Student: The starting design is an 88-residue minibinder: SKEKEKKIKKIINELGIAMKKLNKMETAEEFAKLIMEFANSIEKEGLAKINETYKEALRELKKAGNDKTKKMMIFFKFAADIINKALQ

Its target is a contact-dependent growth inhibition system immunity protein from Paenibacillus, or possibly one domain of it: MPLCELDNKDLRLLIGLQMGLDFLLPLALEKLIQNPFRSGDLYTGDFFCSVLKVEKEYWKEHKELKNELDEVIGTYEEVRKTIEEHISKYRKDRL

Predicted starting complex, target first:
């Protein structure tokens, strides 16, 4: 059944153009909480990068959305730290 | 190409104009009219060249009922599809 939904490519495209941010950023941040590595069809993580490129002035005027972005960043940092720990253990056995 | 870049810039400009009206839209008829105006503003025969994309948006507007969030999503999906076609 076809649904009229904005996919990752659509959100990456429109947010990159700074269009409709009040409507589109809540949708994008919800998806990023689930998976910060989502792809908008350019490269792994491009979706997250497009949101991060939104002007600082926008975030200063939208504190609730800024808090959601900070949560996404924290999720990403936890994943990165966990993976780095496992990589370190793997490399230690070989060195 | 220079023609593709000019078309994309026009689409972006016209989308910005349409978005200024977006918060005032409530009914499926109002959203359909806005989508039609946007399509016509980027091509004189806009509906003829994007007919299937426009028809899909209308079908989805009918399904949305009183859900303004879904109607907003339908509008932005239409805009994204038009931009993607112009990029090809």
């Amino acid at each position: 059944m076809p649904l009229c939904e904005l996919d990752n490519k659509d959100l990456r495209l429109l947010i990159g153009l700074q269009m409709g941010l009040d409507f589109l950023l809540p949708l994008a941040l919800e998806k990023l909480i689930q998976n910060p590595f989502r792809s908008g069809d350019l490269y792994t993580g491009d979706f997250f990068c497009s949101v991060l490129k939104v002007e600082k002035e926008y975030w200063k005027e939208h504190k609730e959305l800024k808090n959601e972005l900070d949560e996404v960043i924290g999720t990403y940092e936890e994943v990165r730290k966990t993976i780095e720990e496992h990589i370190s253990k793997y490399r230690k056995d070989r060195l | 190409s220079k023609e593709k870049e000019k078309k994309i810039k026009k689409i972006i400009n016209e989308l910005g104009i349409a978005m200024k009206k977006l918060n005032k839209m409530e009914t499926a008829e109002e959203f359909a009219k806005l989508i039609m105006e946007f399509a016509n503003s980027i091509e004189k025969e806009g509906l003829a060249k994007i007919n299937e994309t426009y028809k899909e948006a209308l079908r989805e507007l009918k399904k949305a009922g009183n859900d303004k969030t879904k109607k907003m999503m339908i509008f932005f999906k239409f805009a994204a599809d038009i931009i993607n076609k112009a990029l090809q």

How do they fit together?

Tutor: Every structure and binding effect here is a computed prediction, not a measurement. The binder mainly uses helix 5, where Phe76 nestles among the target's Leu6, Leu14, Gly20, Phe23 and Leu24, and Lys77 forms a salt bridge with target Asp10. From helix 1, Ile12 and Leu15 meet the target's Leu17 and Met19, respectively. Each variant is made from, and compared with, the best design so far, the parent sequence.

Student: What does F76H do?

Tutor: Predicted affinity falls sharply. Phe76 fills a hydrophobic patch, and with histidine there the model cannot place the binder reliably. Histidine keeps a ring, but a smaller, more polar one that probably suits the target's leucines poorly.

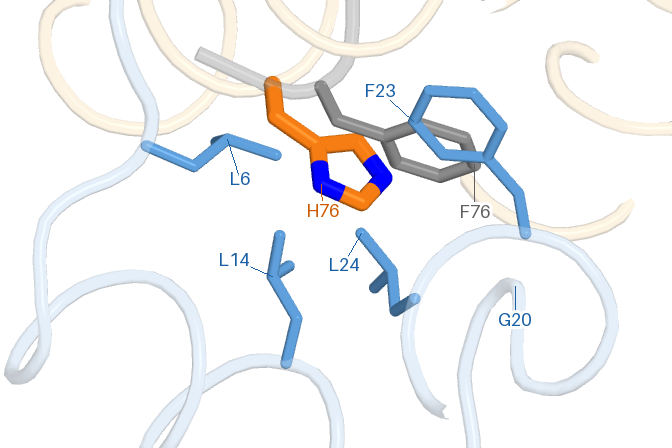
F76H laid onto the parent's pose, with the old side chain gray, the new one orange, and target Leu6, Leu14, Phe23 and Leu24 blue. Dashes in these pictures mark polar contacts in a single prediction; a bond that most other predictions lack is treated as absent in the text.

Student: And L15Y, in helix 1?

Tutor: It is a large predicted loss. Leu15 rests against target Met19, whereas the tyrosine variant has no dependable docking arrangement. A rigid ring tipped with a hydroxyl may fit badly in the leucine's space.

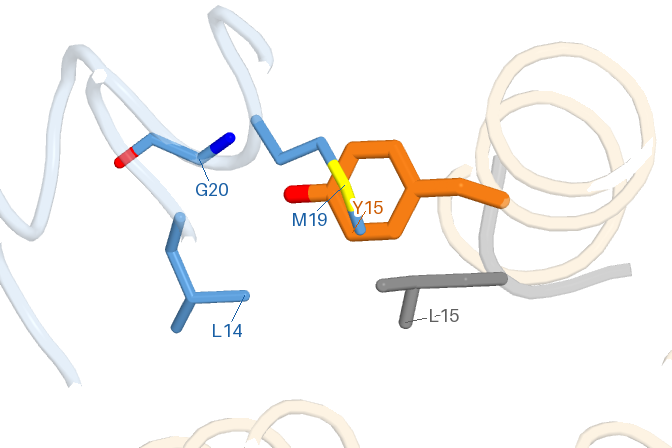
L15Y beside target Leu14, Met19 and Gly20.

Student: How does I12N fare?

Tutor: It underperforms in silico. Ile12 touches target Leu17, while asparagine meets target Met19 instead. The binder's own Met19 also loses target Met19, and Lys77 loses target Leu6. A polar amide is probably a poorer partner for these greasy side chains.

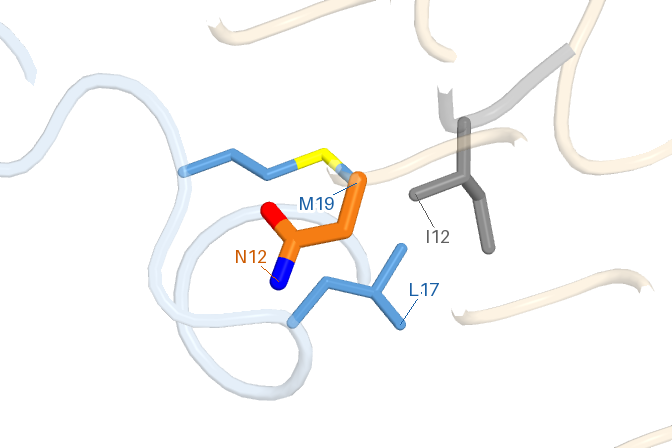
I12N with target Leu17 and Met19.

Student: What about F76E?

Tutor: This mutation is predicted to diminish binding greatly, leaving no trustworthy pose. Burying a carboxylate where the phenyl ring sits would mean stripping away its water without offering it a positive partner.

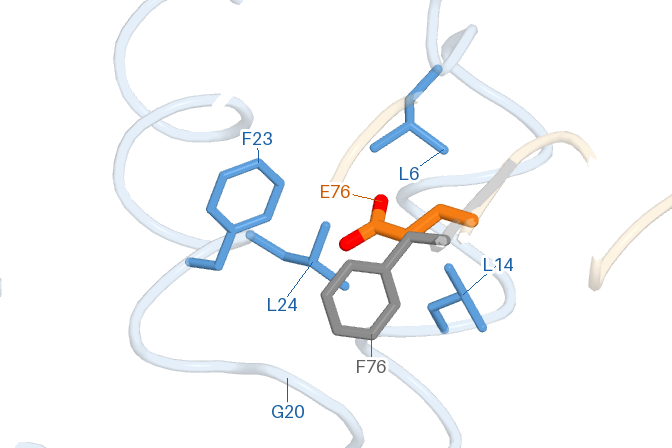
F76E overlaid on the parent's pose, among target Leu6, Leu14, Phe23 and Leu24.

Student: And the uncharged F76N?

Tutor: Predicted affinity again drops steeply, and the binder's placement is uncertain. So charge is unlikely to be the whole explanation. Asparagine is short and polar, with little surface to offer the target's leucines.

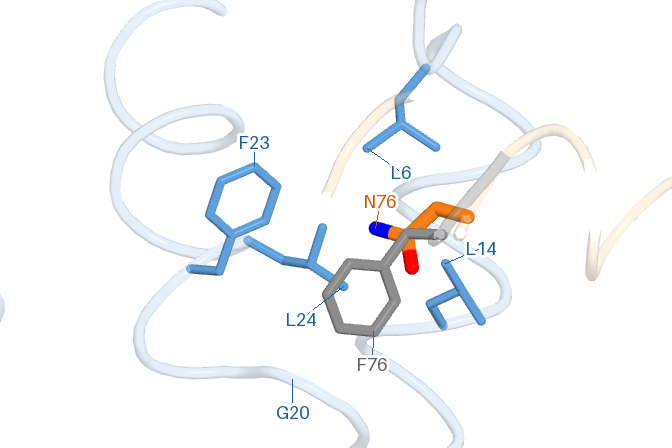
F76N overlaid on the parent's pose, among target Leu6, Leu14, Phe23 and Leu24.

Student: What happens with L87F, at the end of helix 5?

Tutor: Predicted binding is about level, so the parent sequence stays. Both side chains only graze target Leu13. Binder Ile83 picks up target Leu17, with no evident benefit.

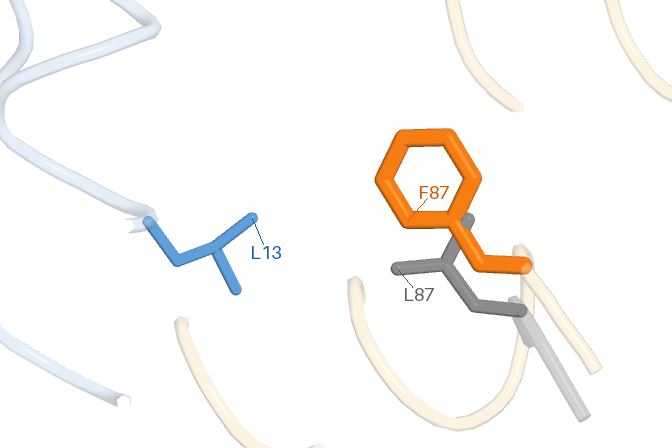
L87F near target Leu13.

Student: How about A80D?

Tutor: The variant is far less likely to bind, by the model, and has no reliable pose. Ala80, on helix 5, lies against target Asp10 and Leu14. Aspartate would add bulk there and bring two negative charges together.

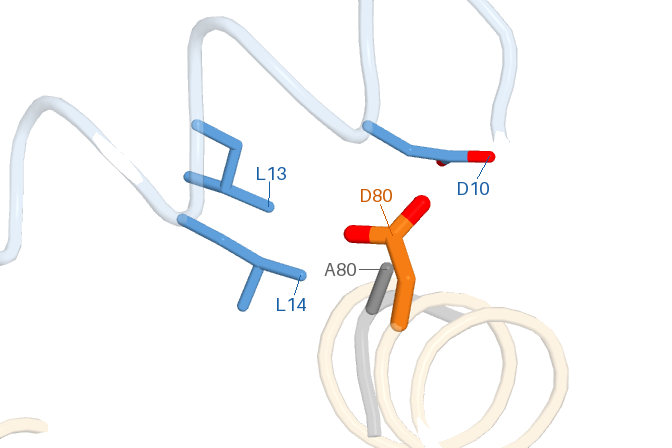
A80D placed on the parent's pose, facing target Asp10, Leu13 and Leu14.

Student: What if F76L, A80S, I83V and L87V come together?

Tutor: They give a large predicted loss, with no convincing complex. Three hydrophobic side chains on helix 5 shrink, including Ile83 against target Leu13, and Ala80 gains a hydroxyl. That probably thins the nonpolar face, but no single mutation can be blamed.

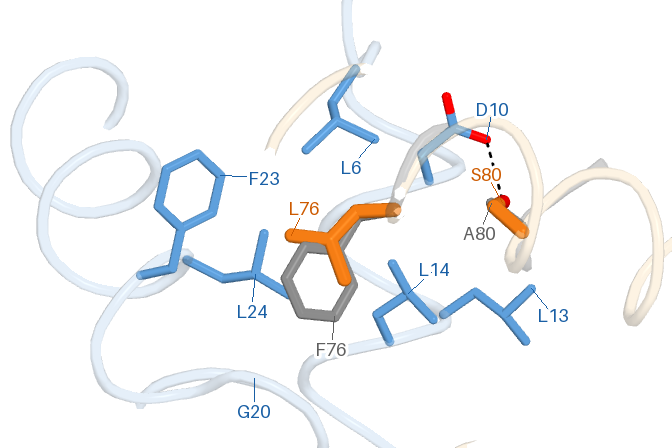
F76L and A80S with target Leu6, Asp10, Leu14 and Phe23.

Student: What does M72H do?

Tutor: It underperforms badly in silico. Met72, on helix 5, leans on target Phe23, while the histidine variant cannot be positioned with confidence. Perhaps the stiff ring adapts less well than a flexible chain.

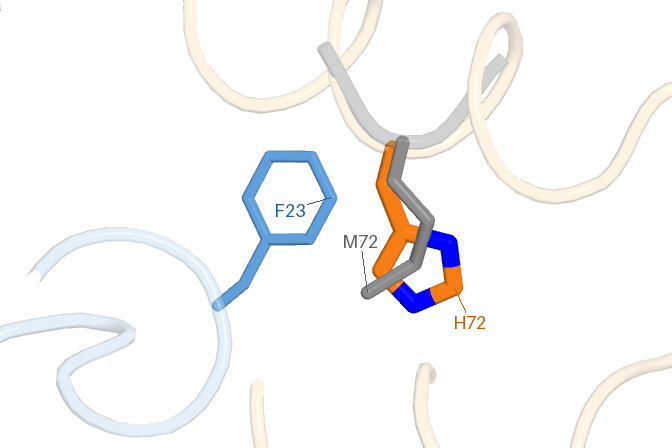
M72H next to target Phe23.

Student: And E60H, F76Y, A80Q and N84T?

Tutor: Predicted affinity falls a long way, and no clear pose emerges. In the parent, Glu60 touches target Cys4, and Asn84 skims target Lys9, Asp10 and Leu13. A hydroxyl at 76 and a longer chain at 80 could crowd the interface around target Leu14, though the effects cannot be separated.

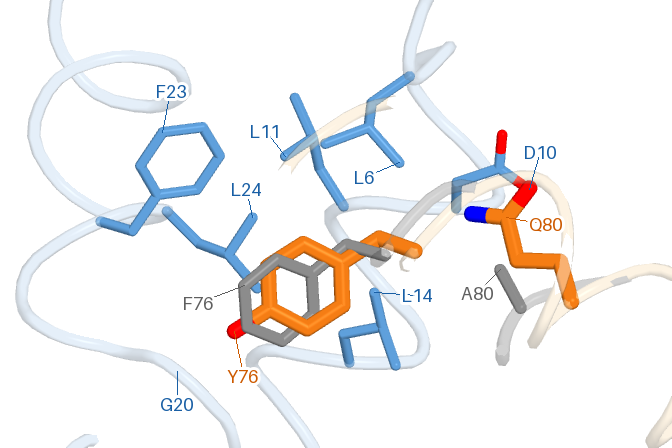
F76Y and A80Q laid onto the parent's pose, with target Leu6, Asp10, Leu14 and Phe23.

Student: How do M19F, I74V, K77Y and L87A fare?

Tutor: Together they are predicted to diminish binding severely. Tyr77 hydrogen-bonds to the backbone of target Leu3 and keeps Cys4, but gives up Leu6 and the Asp10 salt bridge. Binder Phe19 meets target Gly20 instead of Met19, Val74 only brushes target Cys4, and Ala87 has no lasting contact. Losing the charge pair is a plausible cause, but is not isolated here.

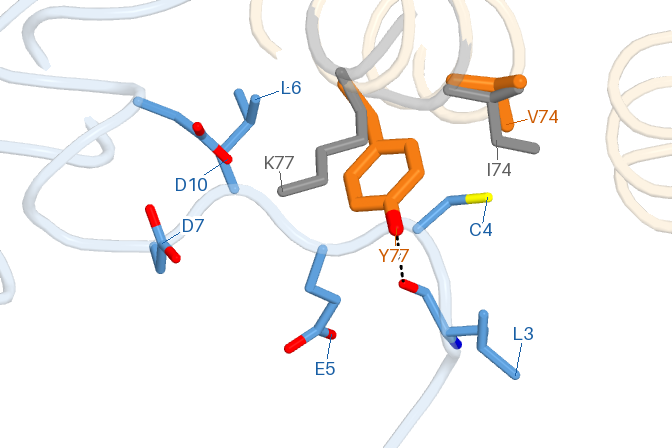
K77Y and I74V with target Leu3, Cys4, Leu6 and Asp10.

Student: What about F76M?

Tutor: It is a predicted loss, though milder than with the polar replacements. Methionine still reaches target Leu6, Leu14, Phe23 and Leu24 but misses Gly20, and binder Ile74 loses target Cys4. Hydrophobicity seems to preserve the pose, while the phenyl ring fills the site better.

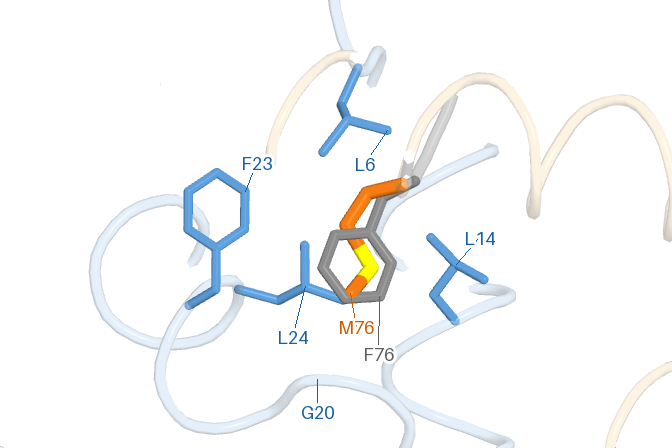
F76M among target Leu6, Leu14, Gly20, Phe23 and Leu24.

Student: And T69Y, F76H, K77R and N84G?

Tutor: By the model, this variant is much less likely to bind, and its placement is unresolved. F76H is already damaging alone. That leaves little to infer about enlarging Thr69 beside target Phe23, offering arginine to target Asp10, or putting glycine in helix 5.

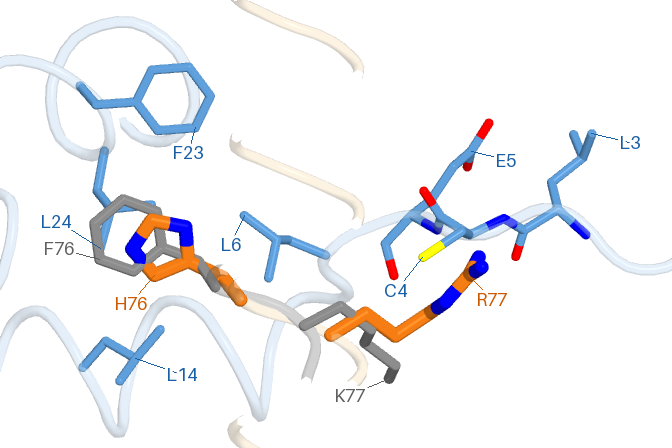
F76H and K77R superimposed on the parent's pose, with target Cys4, Leu6, Leu14 and Phe23.

Student: What comes of D81H, I83F, N84K and L87F?

Tutor: The combination underperforms in silico. Locally it looks attractive: His81 removes a negative charge near target Asp10, and Lys84 forms a salt bridge to that residue. Phe83 extends from target Leu13 to Leu14, Leu17 and Met19, and Phe87 reaches target Leu17. The binder shifts, and its Asn23 hydrogen-bonds to the target backbone. However, its Ile12, Leu15 and Glu60 lose target Leu17, Met19 and Cys4, respectively, which may outweigh the additions.

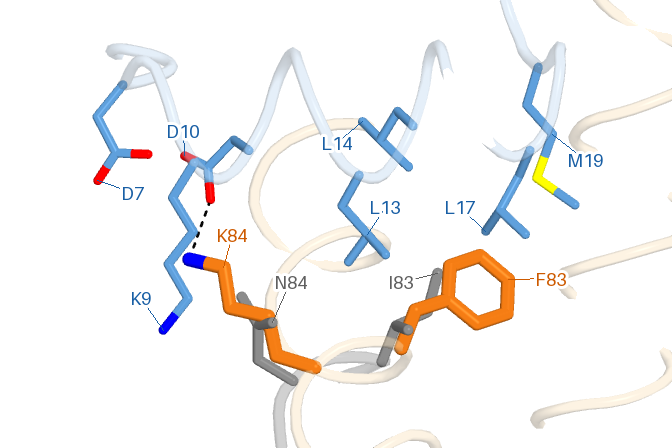
I83F and N84K with target Asp10, Leu13, Leu14, Leu17 and Met19.

Student: How does A80L do?

Tutor: Predicted affinity plunges, with no credible docking. Leucine should suit target Leu14 chemically, yet it fares as poorly as aspartate. This suggests that the helix sits too close there for much more than alanine's methyl group.

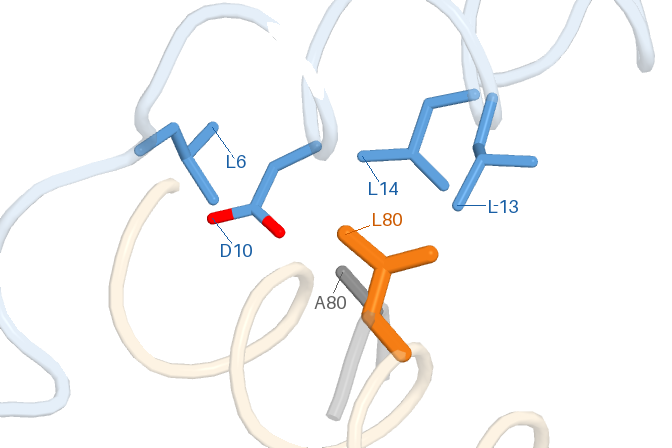
A80L facing target Leu6, Asp10, Leu13 and Leu14.

Student: What about E60Y, in helix 4?

Tutor: It outperforms the parent in silico and becomes the new parent sequence. Glu60 touches target Cys4, and tyrosine keeps that contact while adding target Met1. Its broad ring probably offers these sulfur-containing side chains a better surface than a carboxylate does.

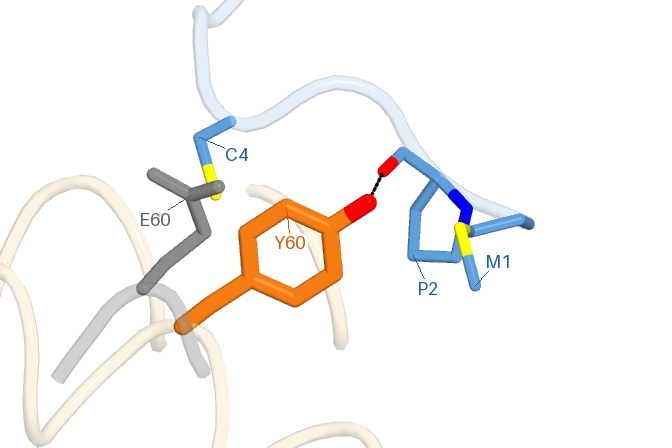
E60Y with target Met1, Pro2 and Cys4.

Student: And E14G, M19D, S41A and M72L on that background?

Tutor: They are predicted to boost binding, and all are carried forward with E60Y. In the binder's loop, Met19 touches target Met19 and Gly20, whereas Asp19 makes no persistent contact. Positions 14 and 41 have none before or after, and Leu72 keeps methionine's partner, target Phe23.

The pose moves, so binder Lys9 gains target Leu17, and binder Ile12 and Ile17 gain target Met19. Meanwhile Leu15 leaves target Met19, and Tyr60 and Ile74 leave target Cys4. Reseating helix 1 and its loop may explain the gain, but no mutation earns the credit alone.

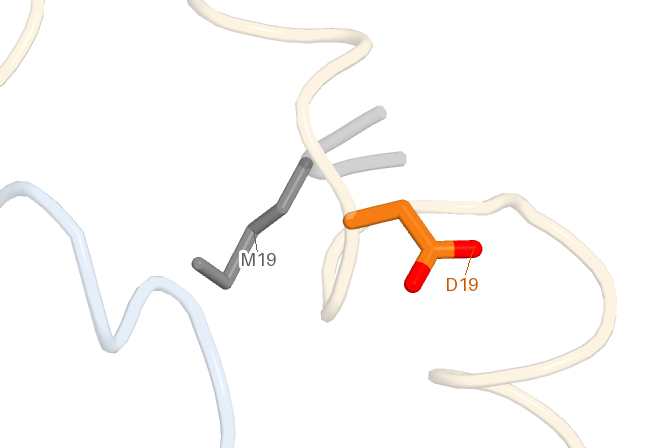
M19D with the old binder laid onto the new pose and no target residue near enough to draw.

Student: What does K77F do?

Tutor: It brings a large predicted loss. Phenylalanine retains target Cys4 but loses Leu6 and the salt bridge to Asp10. Binder Leu15 regains target Met19, while binder Ile17 and Ala79 lose it, and binder Lys9 leaves target Leu17. Lysine seems to do two jobs, packing with its carbon chain and pairing with its charged tip.

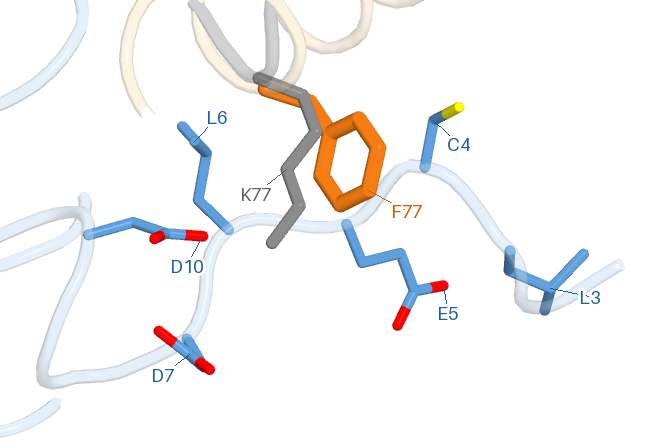
K77F with target Cys4, Leu6 and Asp10.

Student: And L72E?

Tutor: Predicted affinity is essentially unchanged, so Leu72 stays. Glutamate also lies against target Phe23, perhaps using its methylenes while its charge faces water. Polarity alone is therefore unlikely to explain M72H, although that variant has a different parent.

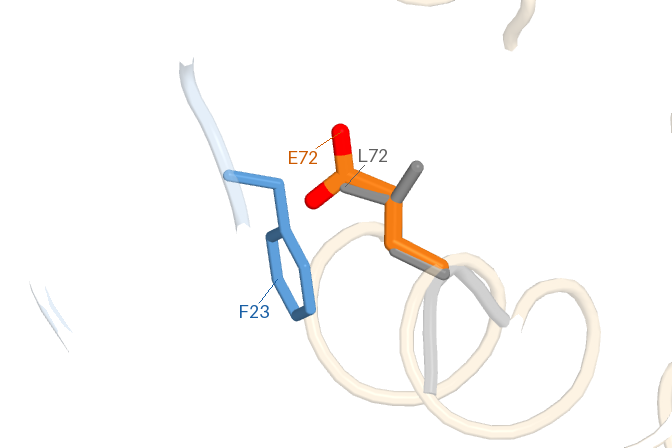
L72E beside target Phe23.

Student: Which design is best overall?

Tutor: The one carrying E14G, M19D, S41A, E60Y and M72L, which far outperforms the starting design in silico and has a confidently modelled interface: SKEKEKKIKKIINGLGIADKKLNKMETAEEFAKLIMEFANAIEKEGLAKINETYKEALRYLKKAGNDKTKKLMIFFKFAADIINKALQ

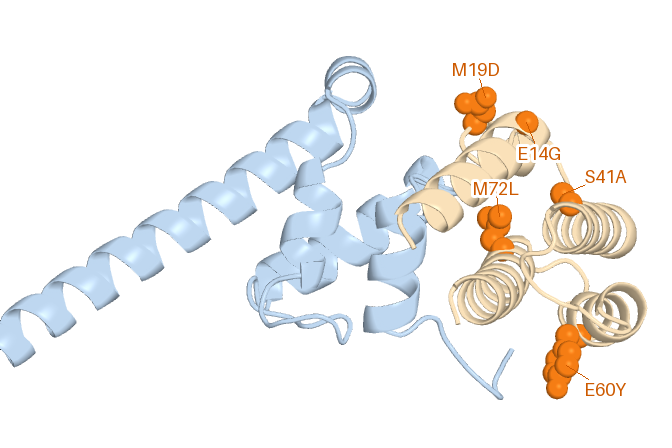
The final complex, with the target pale blue, the binder pale orange and side chains that differ from the start as orange spheres.

Student: So what does this target want from a binder?

Tutor: The predictions favor a closely fitting hydrophobic helix with a well-placed positive charge. That means phenylalanine at 76 for the target's leucine-rich patch, little alanine at 80 against target Asp10 and Leu14, and lysine at 77 to pair with Asp10.

Around that core, they favor isoleucine at 12, against target Leu17 and Met19, and tyrosine at 60, which ends up on target Leu3. Binder Thr69, Leu72 and Met73 cover target Phe23, and Ile83 meets target Leu13 and Leu17. There is some latitude at the edges, with glutamate tolerated at 72 and phenylalanine at 87.

They argue against polar residues at 76 or 12, larger ones at 80, aromatics at 77, tyrosine at 15 and histidine at 72. New contacts alone do not ensure a predicted gain, so each mutation is best judged by how the whole binder sits afterward.